Researcher: The starting design is an antibody Fv against an Actinomycetes tRNA-(guanine-N1)-methyltransferase, or possibly one domain of it.

Target: MSGGVSIDIGRVDEIPVGEGRTFAIDGTQIAVFRLRDDSLRAVDAVCPHKGGPLADGLADARVIVCPLHNHTFDLCTGTEVSGAQMSVRSYPVEAVDGTIRVTL

Starting Fv: VH: DVHLQESGPGLVKPSQSLSLTCYVTGYSMNTDTAWTWIRQFPGNKLEWMGYIFKSGFTNYNPSLKNRISITRDTSKNQFFLKLNSVTAEDTASYYCAAFIFGDEEDISYWGQGTTLTVSS VL: QIVLTQSPAIMSASPGEKVTLTCSASSTILFNDLYWYQQKPGSSPKLWIYSTSNLASGVPARFSGSGSGTSYSLTISSLEAEDGASYFCHQDLTPPWTFGGGTKLEIK

Predicted starting complex, target first:
């Protein structure tokens, strides 16, 4: 089992509750969502369909809806929920003393 | 009725930065549109440079990594290109474009283009 | 990145002939995200065919597009003098977005 690398990428308070923000890490763009219960979710920021900005979409506790064509991805598994054969990577993420820590 | 118009200096010396402005009329930049820069080299090859969305989200061609910056000012309905450390290989016609996403129709509108020469 | 290859680079044909331009992709283009642009000298590229087969507004019915997977074409059923231009295929399925090298169609 290959190990991940944990990286501190920014502050939780950069993200309004209920919203997402994009962070760039070593050429990878990651969308981090701050849910209403203050939990965090992290997925690829770039929609696999046309490169849409996932952090700009509508999120709830389970899914993120891409703003361009409404492709919808499960925040935990990264899979598209309506049956389209596409996915995004989901990343382990946590808050550590107000800092966002993502495992790549 | 989307109209885009590029504006910039026309001539830039090697090692300097080029800066271009795209003026958008007839359509609000406060929409989910990829506000895009594309260039066309002598010999007609087209290269996608990158885009910006209204939120400030950008995505760039890896070939231009660390040299390119795209910004916008949605209150002025404008977006901008900066390309650092230019060489003669950056001589091209530069287009701004709006890539608009619809339910059944993804379409684009392009500016007229502006030629930028990198010369001593 | 998805490389789009158009051949030939230059094609000549007479009015009334059927013309087919081809575009080959280095990997499968999903969701019909293959587009064609027409460009005349001195002008910017104009969207001509979107989503593989749909004509953009104002494009004459003599134009058509087809293809799937890695192989795409633009066809002019009966060439007219005004059709002389360069034609580029384009994919926006995945960044970096790419264009083919173009085919210049010359009218005899």

How does it sit?

Modeller: All structures and binding effects here come from computation rather than measurement, and numbering runs sequentially along each chain. The Fv surrounds a target loop bearing Lys50, which forms salt bridges with heavy-chain Asp106 and light-chain Asp33 and Asp92. Heavy-chain Phe53, Phe57 and Phe101 cover neighboring surface, including target Pro53 and Leu68. This design is our initial baseline.

Researcher: What does heavy-chain F57M do, in CDR-H2?

Modeller: The modelled interface deteriorates. Phenylalanine rests against target Thr22, Gln29 and Pro53, while methionine trades Thr22 for Val46. A flexible chain probably covers this patch less well than a flat ring.

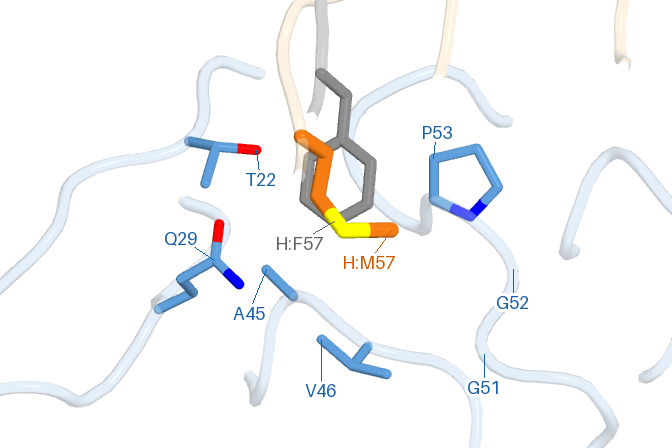
Heavy-chain F57M near target Thr22, Gln29, Val46 and Pro53, with the old side chain gray, the new one orange and target residues blue. In every panel, a dashed line is a polar contact in that particular model; the text goes by what most predictions agree on, which may be fewer bonds.

Researcher: And heavy-chain F57H?

Modeller: It is predicted to be strongly deleterious. The complex has no reliable placement, so new contacts cannot be read. Histidine keeps a ring, but may be too small and polar for this patch.

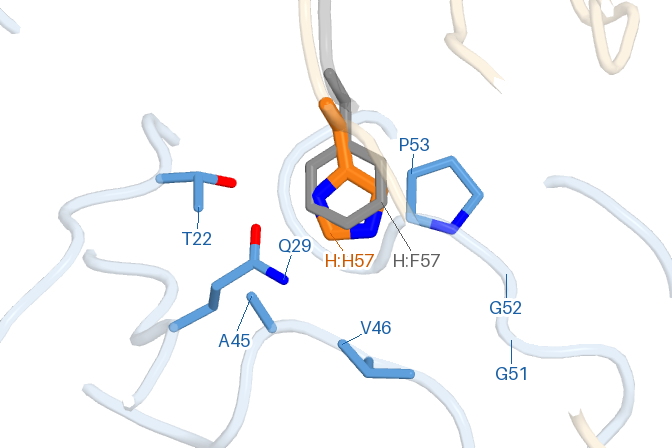
Heavy-chain F57H with target Thr22, Gln29 and Pro53.

Researcher: What about light-chain P95I, in CDR-L3?

Modeller: The modelled interface improves, making this the baseline. Proline lies against target Lys50 and Gly51, whereas isoleucine only grazes them and Val46. The gains are elsewhere: heavy-chain Phe57 reaches target Ala45 and Val46, and heavy-chain Asn59 hydrogen-bonds to target Gln29. Removing proline's constraint may let the Fv settle differently.

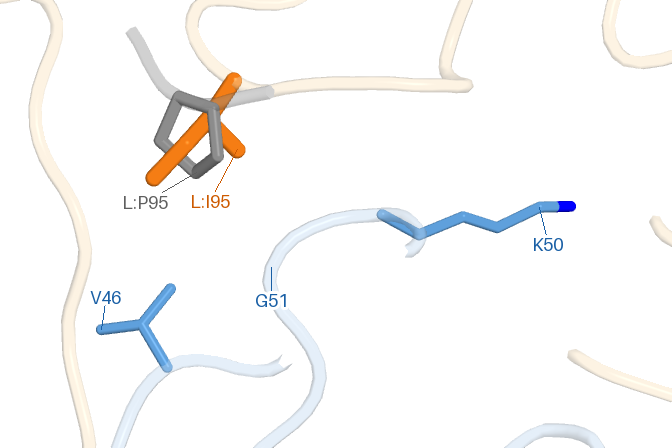
Light-chain P95I beside target Val46, Lys50 and Gly51.

Researcher: How does heavy-chain D32H fare, in CDR-H1?

Modeller: It is computed to be unfavorable. Aspartate just brushes target Pro67 and Leu68, and histidine sits more firmly on Pro67. That added contact leaves the result unexplained.

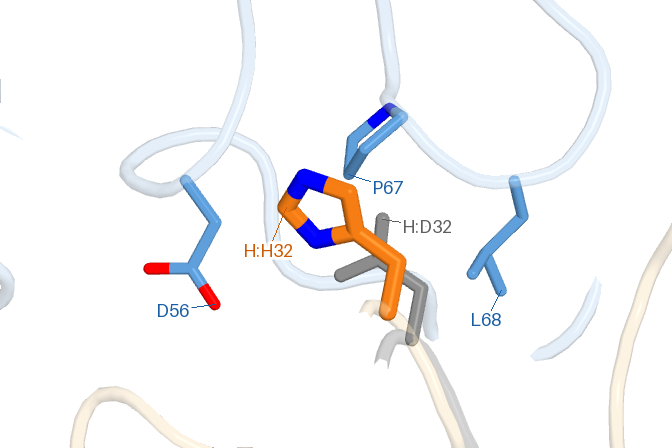
Heavy-chain D32H near target Asp56, Pro67 and Leu68.

Researcher: And heavy-chain F101W/G102S, in CDR-H3?

Modeller: The modelled interaction gets weaker. Tryptophan keeps phenylalanine's contacts with target Lys50, Leu68 and His69, while serine loses glycine's faint touch on His69. Despite new packing elsewhere, the salt bridge from heavy-chain Asp106 and the Gln29 bond from heavy-chain Asn59 disappear. Added bulk may shift the loop, but neither mutation can be singled out.

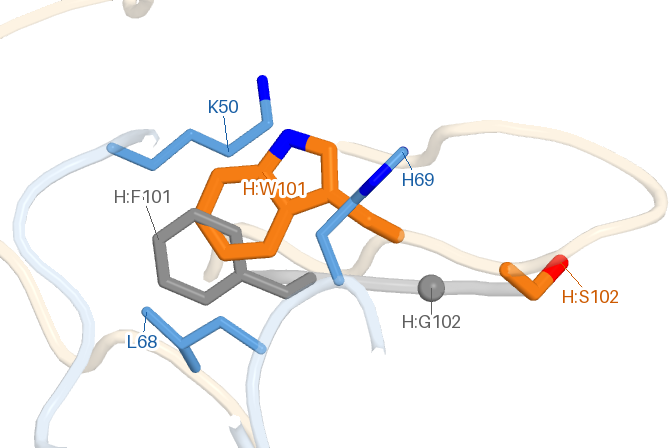
Heavy-chain F101W/G102S with target Lys50, Leu68 and His69.

Researcher: What happens with light-chain D92N/L93Y, in CDR-L3?

Modeller: The pair is predicted to be beneficial and joins the baseline. Asn92 replaces a salt bridge to target Lys50 with a hydrogen bond. Tyr93 preserves the backbone bond to Lys50 and adds packing against target His49. Two other aspartates already meet the lysine, so a third may be dispensable, though the two mutations' contributions cannot be separated.

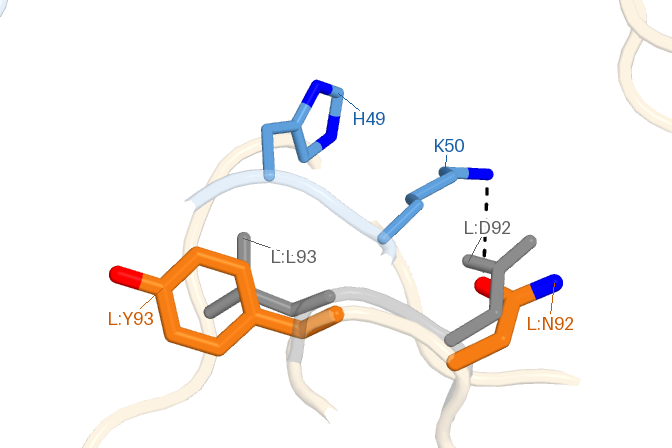
Light-chain D92N/L93Y beside target His49 and Lys50.

Researcher: What about heavy-chain F101Y?

Modeller: The modelled interface deteriorates sharply. The ring still meets target Lys50, Leu68 and His69, but light-chain Trp97 loses its hydrogen bond to the Lys50 backbone. The extra hydroxyl may crowd this site or be buried without a partner.

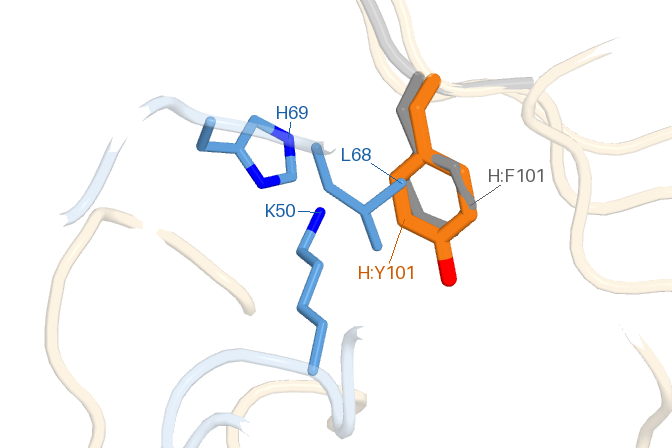
Heavy-chain F101Y with target Lys50, Leu68 and His69.

Researcher: And light-chain L30R, in CDR-L1?

Modeller: The modelled interaction gets stronger, and the baseline takes on Arg30. Leucine has no consistent target contact, while arginine hydrogen-bonds to the backbone of target Ala84 and Gln85. Its length and hydrogen-bond donors appear well suited to that loop's carbonyls.

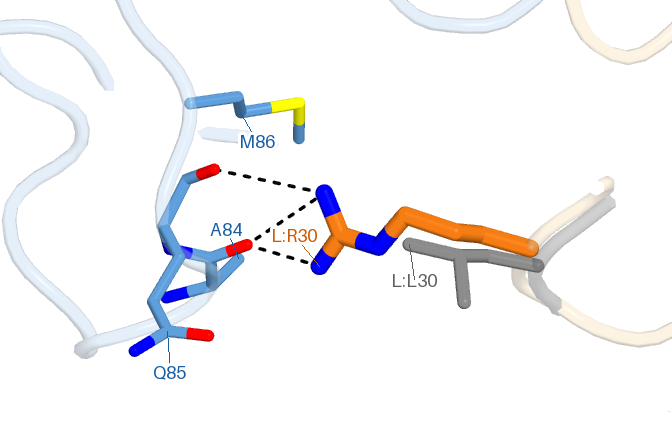
Light-chain L30R near target Ala84, Gln85 and Met86.

Researcher: What does heavy-chain F57M/light-chain W97F give?

Modeller: This variant is computed to be unfavorable. Met57 retains the ring's current partners, target Thr22, Ala45, Val46 and Pro53. Phe97 touches target Lys50 but lacks the indole NH to bond with its backbone. Hydrogen bonds from heavy-chain Asn59 to Gln29 and light-chain Tyr35 to Lys50 also vanish. Either mutation could contribute.

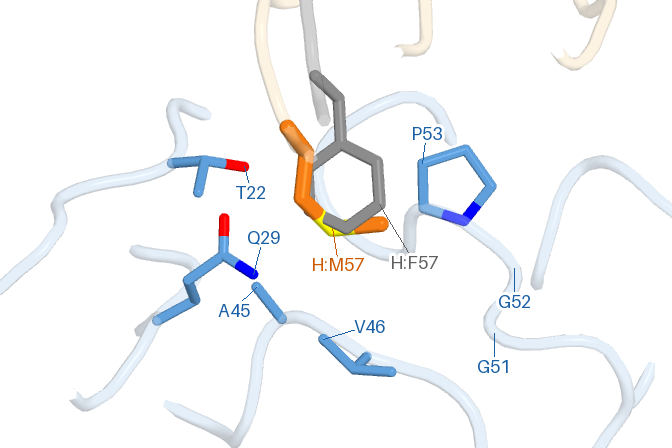
Heavy-chain F57M with target Thr22, Ala45, Val46 and Pro53.

Researcher: And heavy-chain T31I/F57M?

Modeller: The modelled interaction gets much weaker. In CDR-H1, Ile31 reaches target Asp56 and Pro67, where threonine makes no lasting contact. Met57, however, keeps only target Pro53 of the ring's partners. Lost packing plausibly matters, though isoleucine's own effect is unknown.

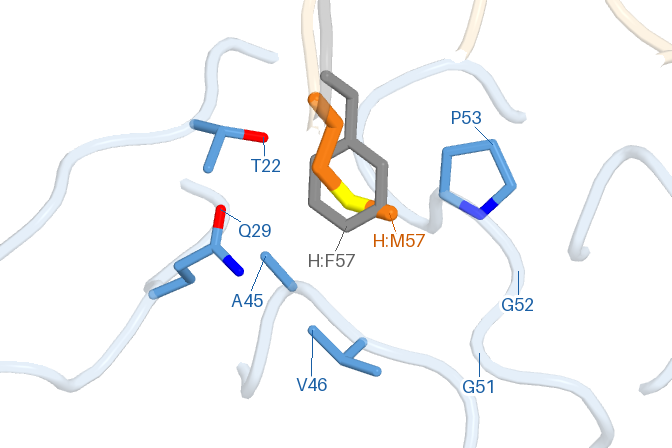
Heavy-chain F57M near target Thr22, Ala45, Val46 and Pro53.

Researcher: How about heavy-chain D32F/light-chain F31N?

Modeller: The combination is predicted to be highly deleterious, with no dependable binding geometry. In the baseline, light-chain Phe31 of CDR-L1 lies against target His49 and His71, and heavy-chain Asp32 skims target Pro67 and Leu68. Removing one ring may cost packing, and adding the other may cause crowding.

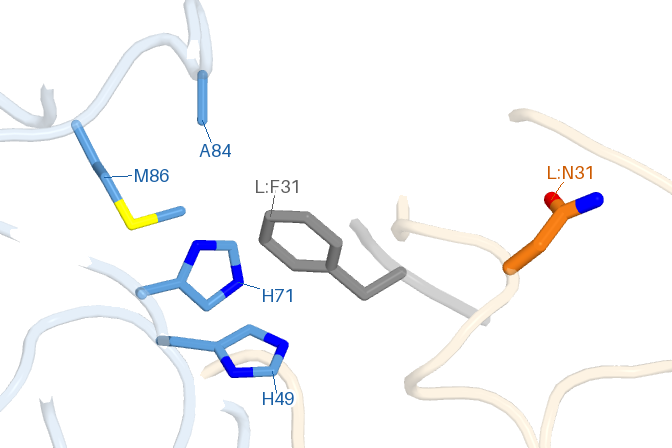
Light-chain F31N with target His49, His71, Ala84 and Met86.

Researcher: What does heavy-chain N59R do, in CDR-H2?

Modeller: The modelled interface deteriorates. Asparagine hydrogen-bonds to both target Gln29 and the Gly51 backbone. Arginine keeps Gln29 and touches Val46 but gives up Gly51, suggesting that the short amide bridges these partners better.

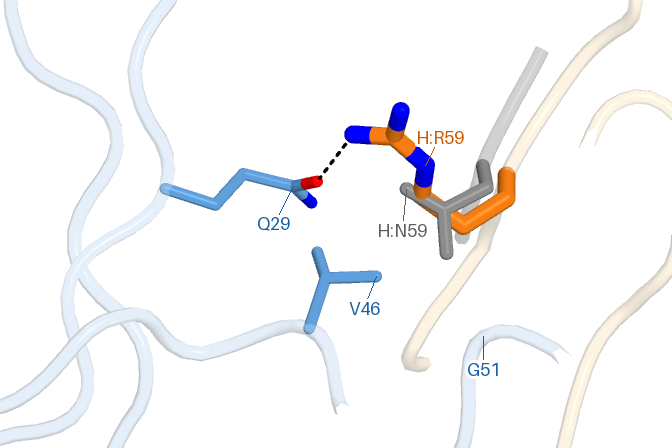
Heavy-chain N59R among target Gln29, Val46 and Gly51.

Researcher: And light-chain I95L?

Modeller: It is predicted to be neutral, so isoleucine stays. Leucine presses more closely on target Gly51, while heavy-chain Tyr51 and Asn59 lose bonds to the backbone of target Lys50 and Gly51, respectively. These changes may offset each other.

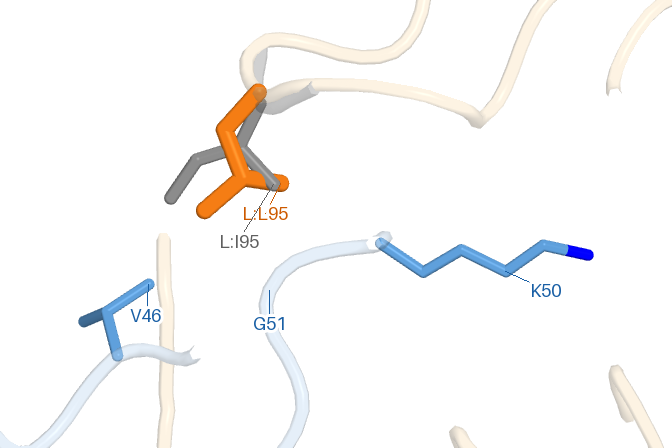
Light-chain I95L beside target Val46, Lys50 and Gly51.

Researcher: What about heavy-chain F101Y with light-chain Arg30 now present?

Modeller: It is computed to be very unfavorable here too. The ring keeps its partners, but light-chain Trp97 again loses its bond to target Lys50, as does light-chain Asn92. The hydroxyl seems to disturb the arrangement around the lysine.

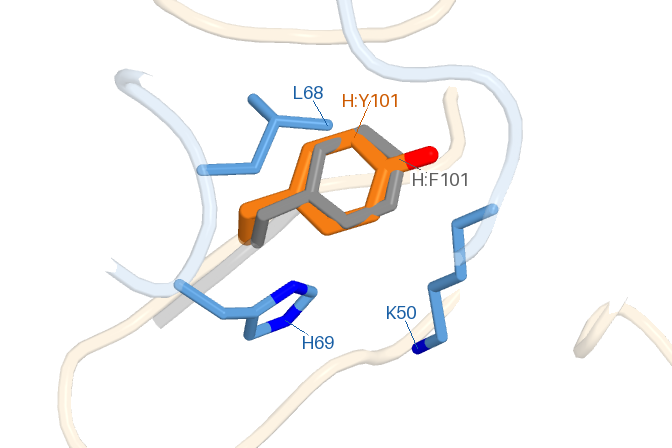
Heavy-chain F101Y near target Lys50, Leu68 and His69.

Researcher: And light-chain N92W?

Modeller: The modelled interaction is essentially unchanged, and the baseline keeps asparagine. Tryptophan lies against target Lys50 without asparagine's hydrogen bond. Heavy-chain Tyr51 and Asn59 also lose bonds to the target backbone, but packing by the large ring may compensate.

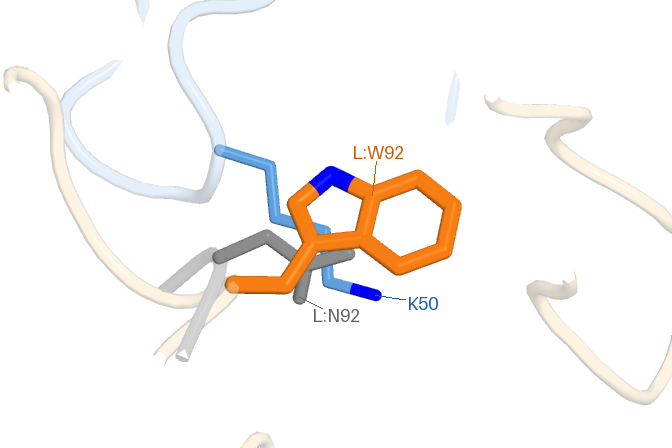
Light-chain N92W beside target Lys50.

Researcher: Which design comes out best overall?

Modeller: The one carrying light-chain L30R/D92N/L93Y/P95I and the original heavy chain. Its interface is confidently modelled, and its predicted binding is far better than the start's.

Final Fv: VH: DVHLQESGPGLVKPSQSLSLTCYVTGYSMNTDTAWTWIRQFPGNKLEWMGYIFKSGFTNYNPSLKNRISITRDTSKNQFFLKLNSVTAEDTASYYCAAFIFGDEEDISYWGQGTTLTVSS VL: QIVLTQSPAIMSASPGEKVTLTCSASSTIRFNDLYWYQQKPGSSPKLWIYSTSNLASGVPARFSGSGSGTSYSLTISSLEAEDGASYFCHQNYTIPWTFGGGTKLEIK

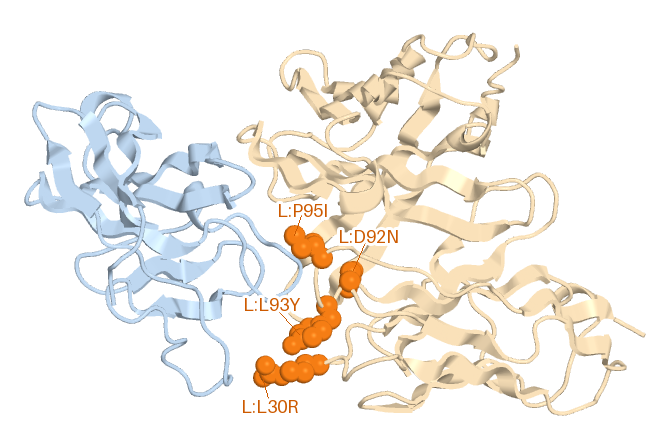
The final complex, with the target pale blue, the binder pale orange and side chains differing from the start as orange spheres.

Researcher: What does this target want from a binder?

Modeller: The predictions favor enclosing target Lys50 with charges from heavy-chain Asp106 and light-chain Asp33, plus hydrogen bonds from heavy-chain Tyr51 and light-chain Tyr35, Tyr93 and Trp97. Around it, they favor phenylalanine at heavy-chain 57 and 101, a short amide at heavy-chain 59, and arginine at light-chain 30 to reach the target backbone. Light-chain Phe31 is probably worth keeping against the target's histidines. Light-chain 92 accepts asparagine or tryptophan, and 95 isoleucine or leucine. In the heavy chain, the predictions argue against methionine or histidine at 57, histidine at 32, arginine at 59 and tyrosine at 101.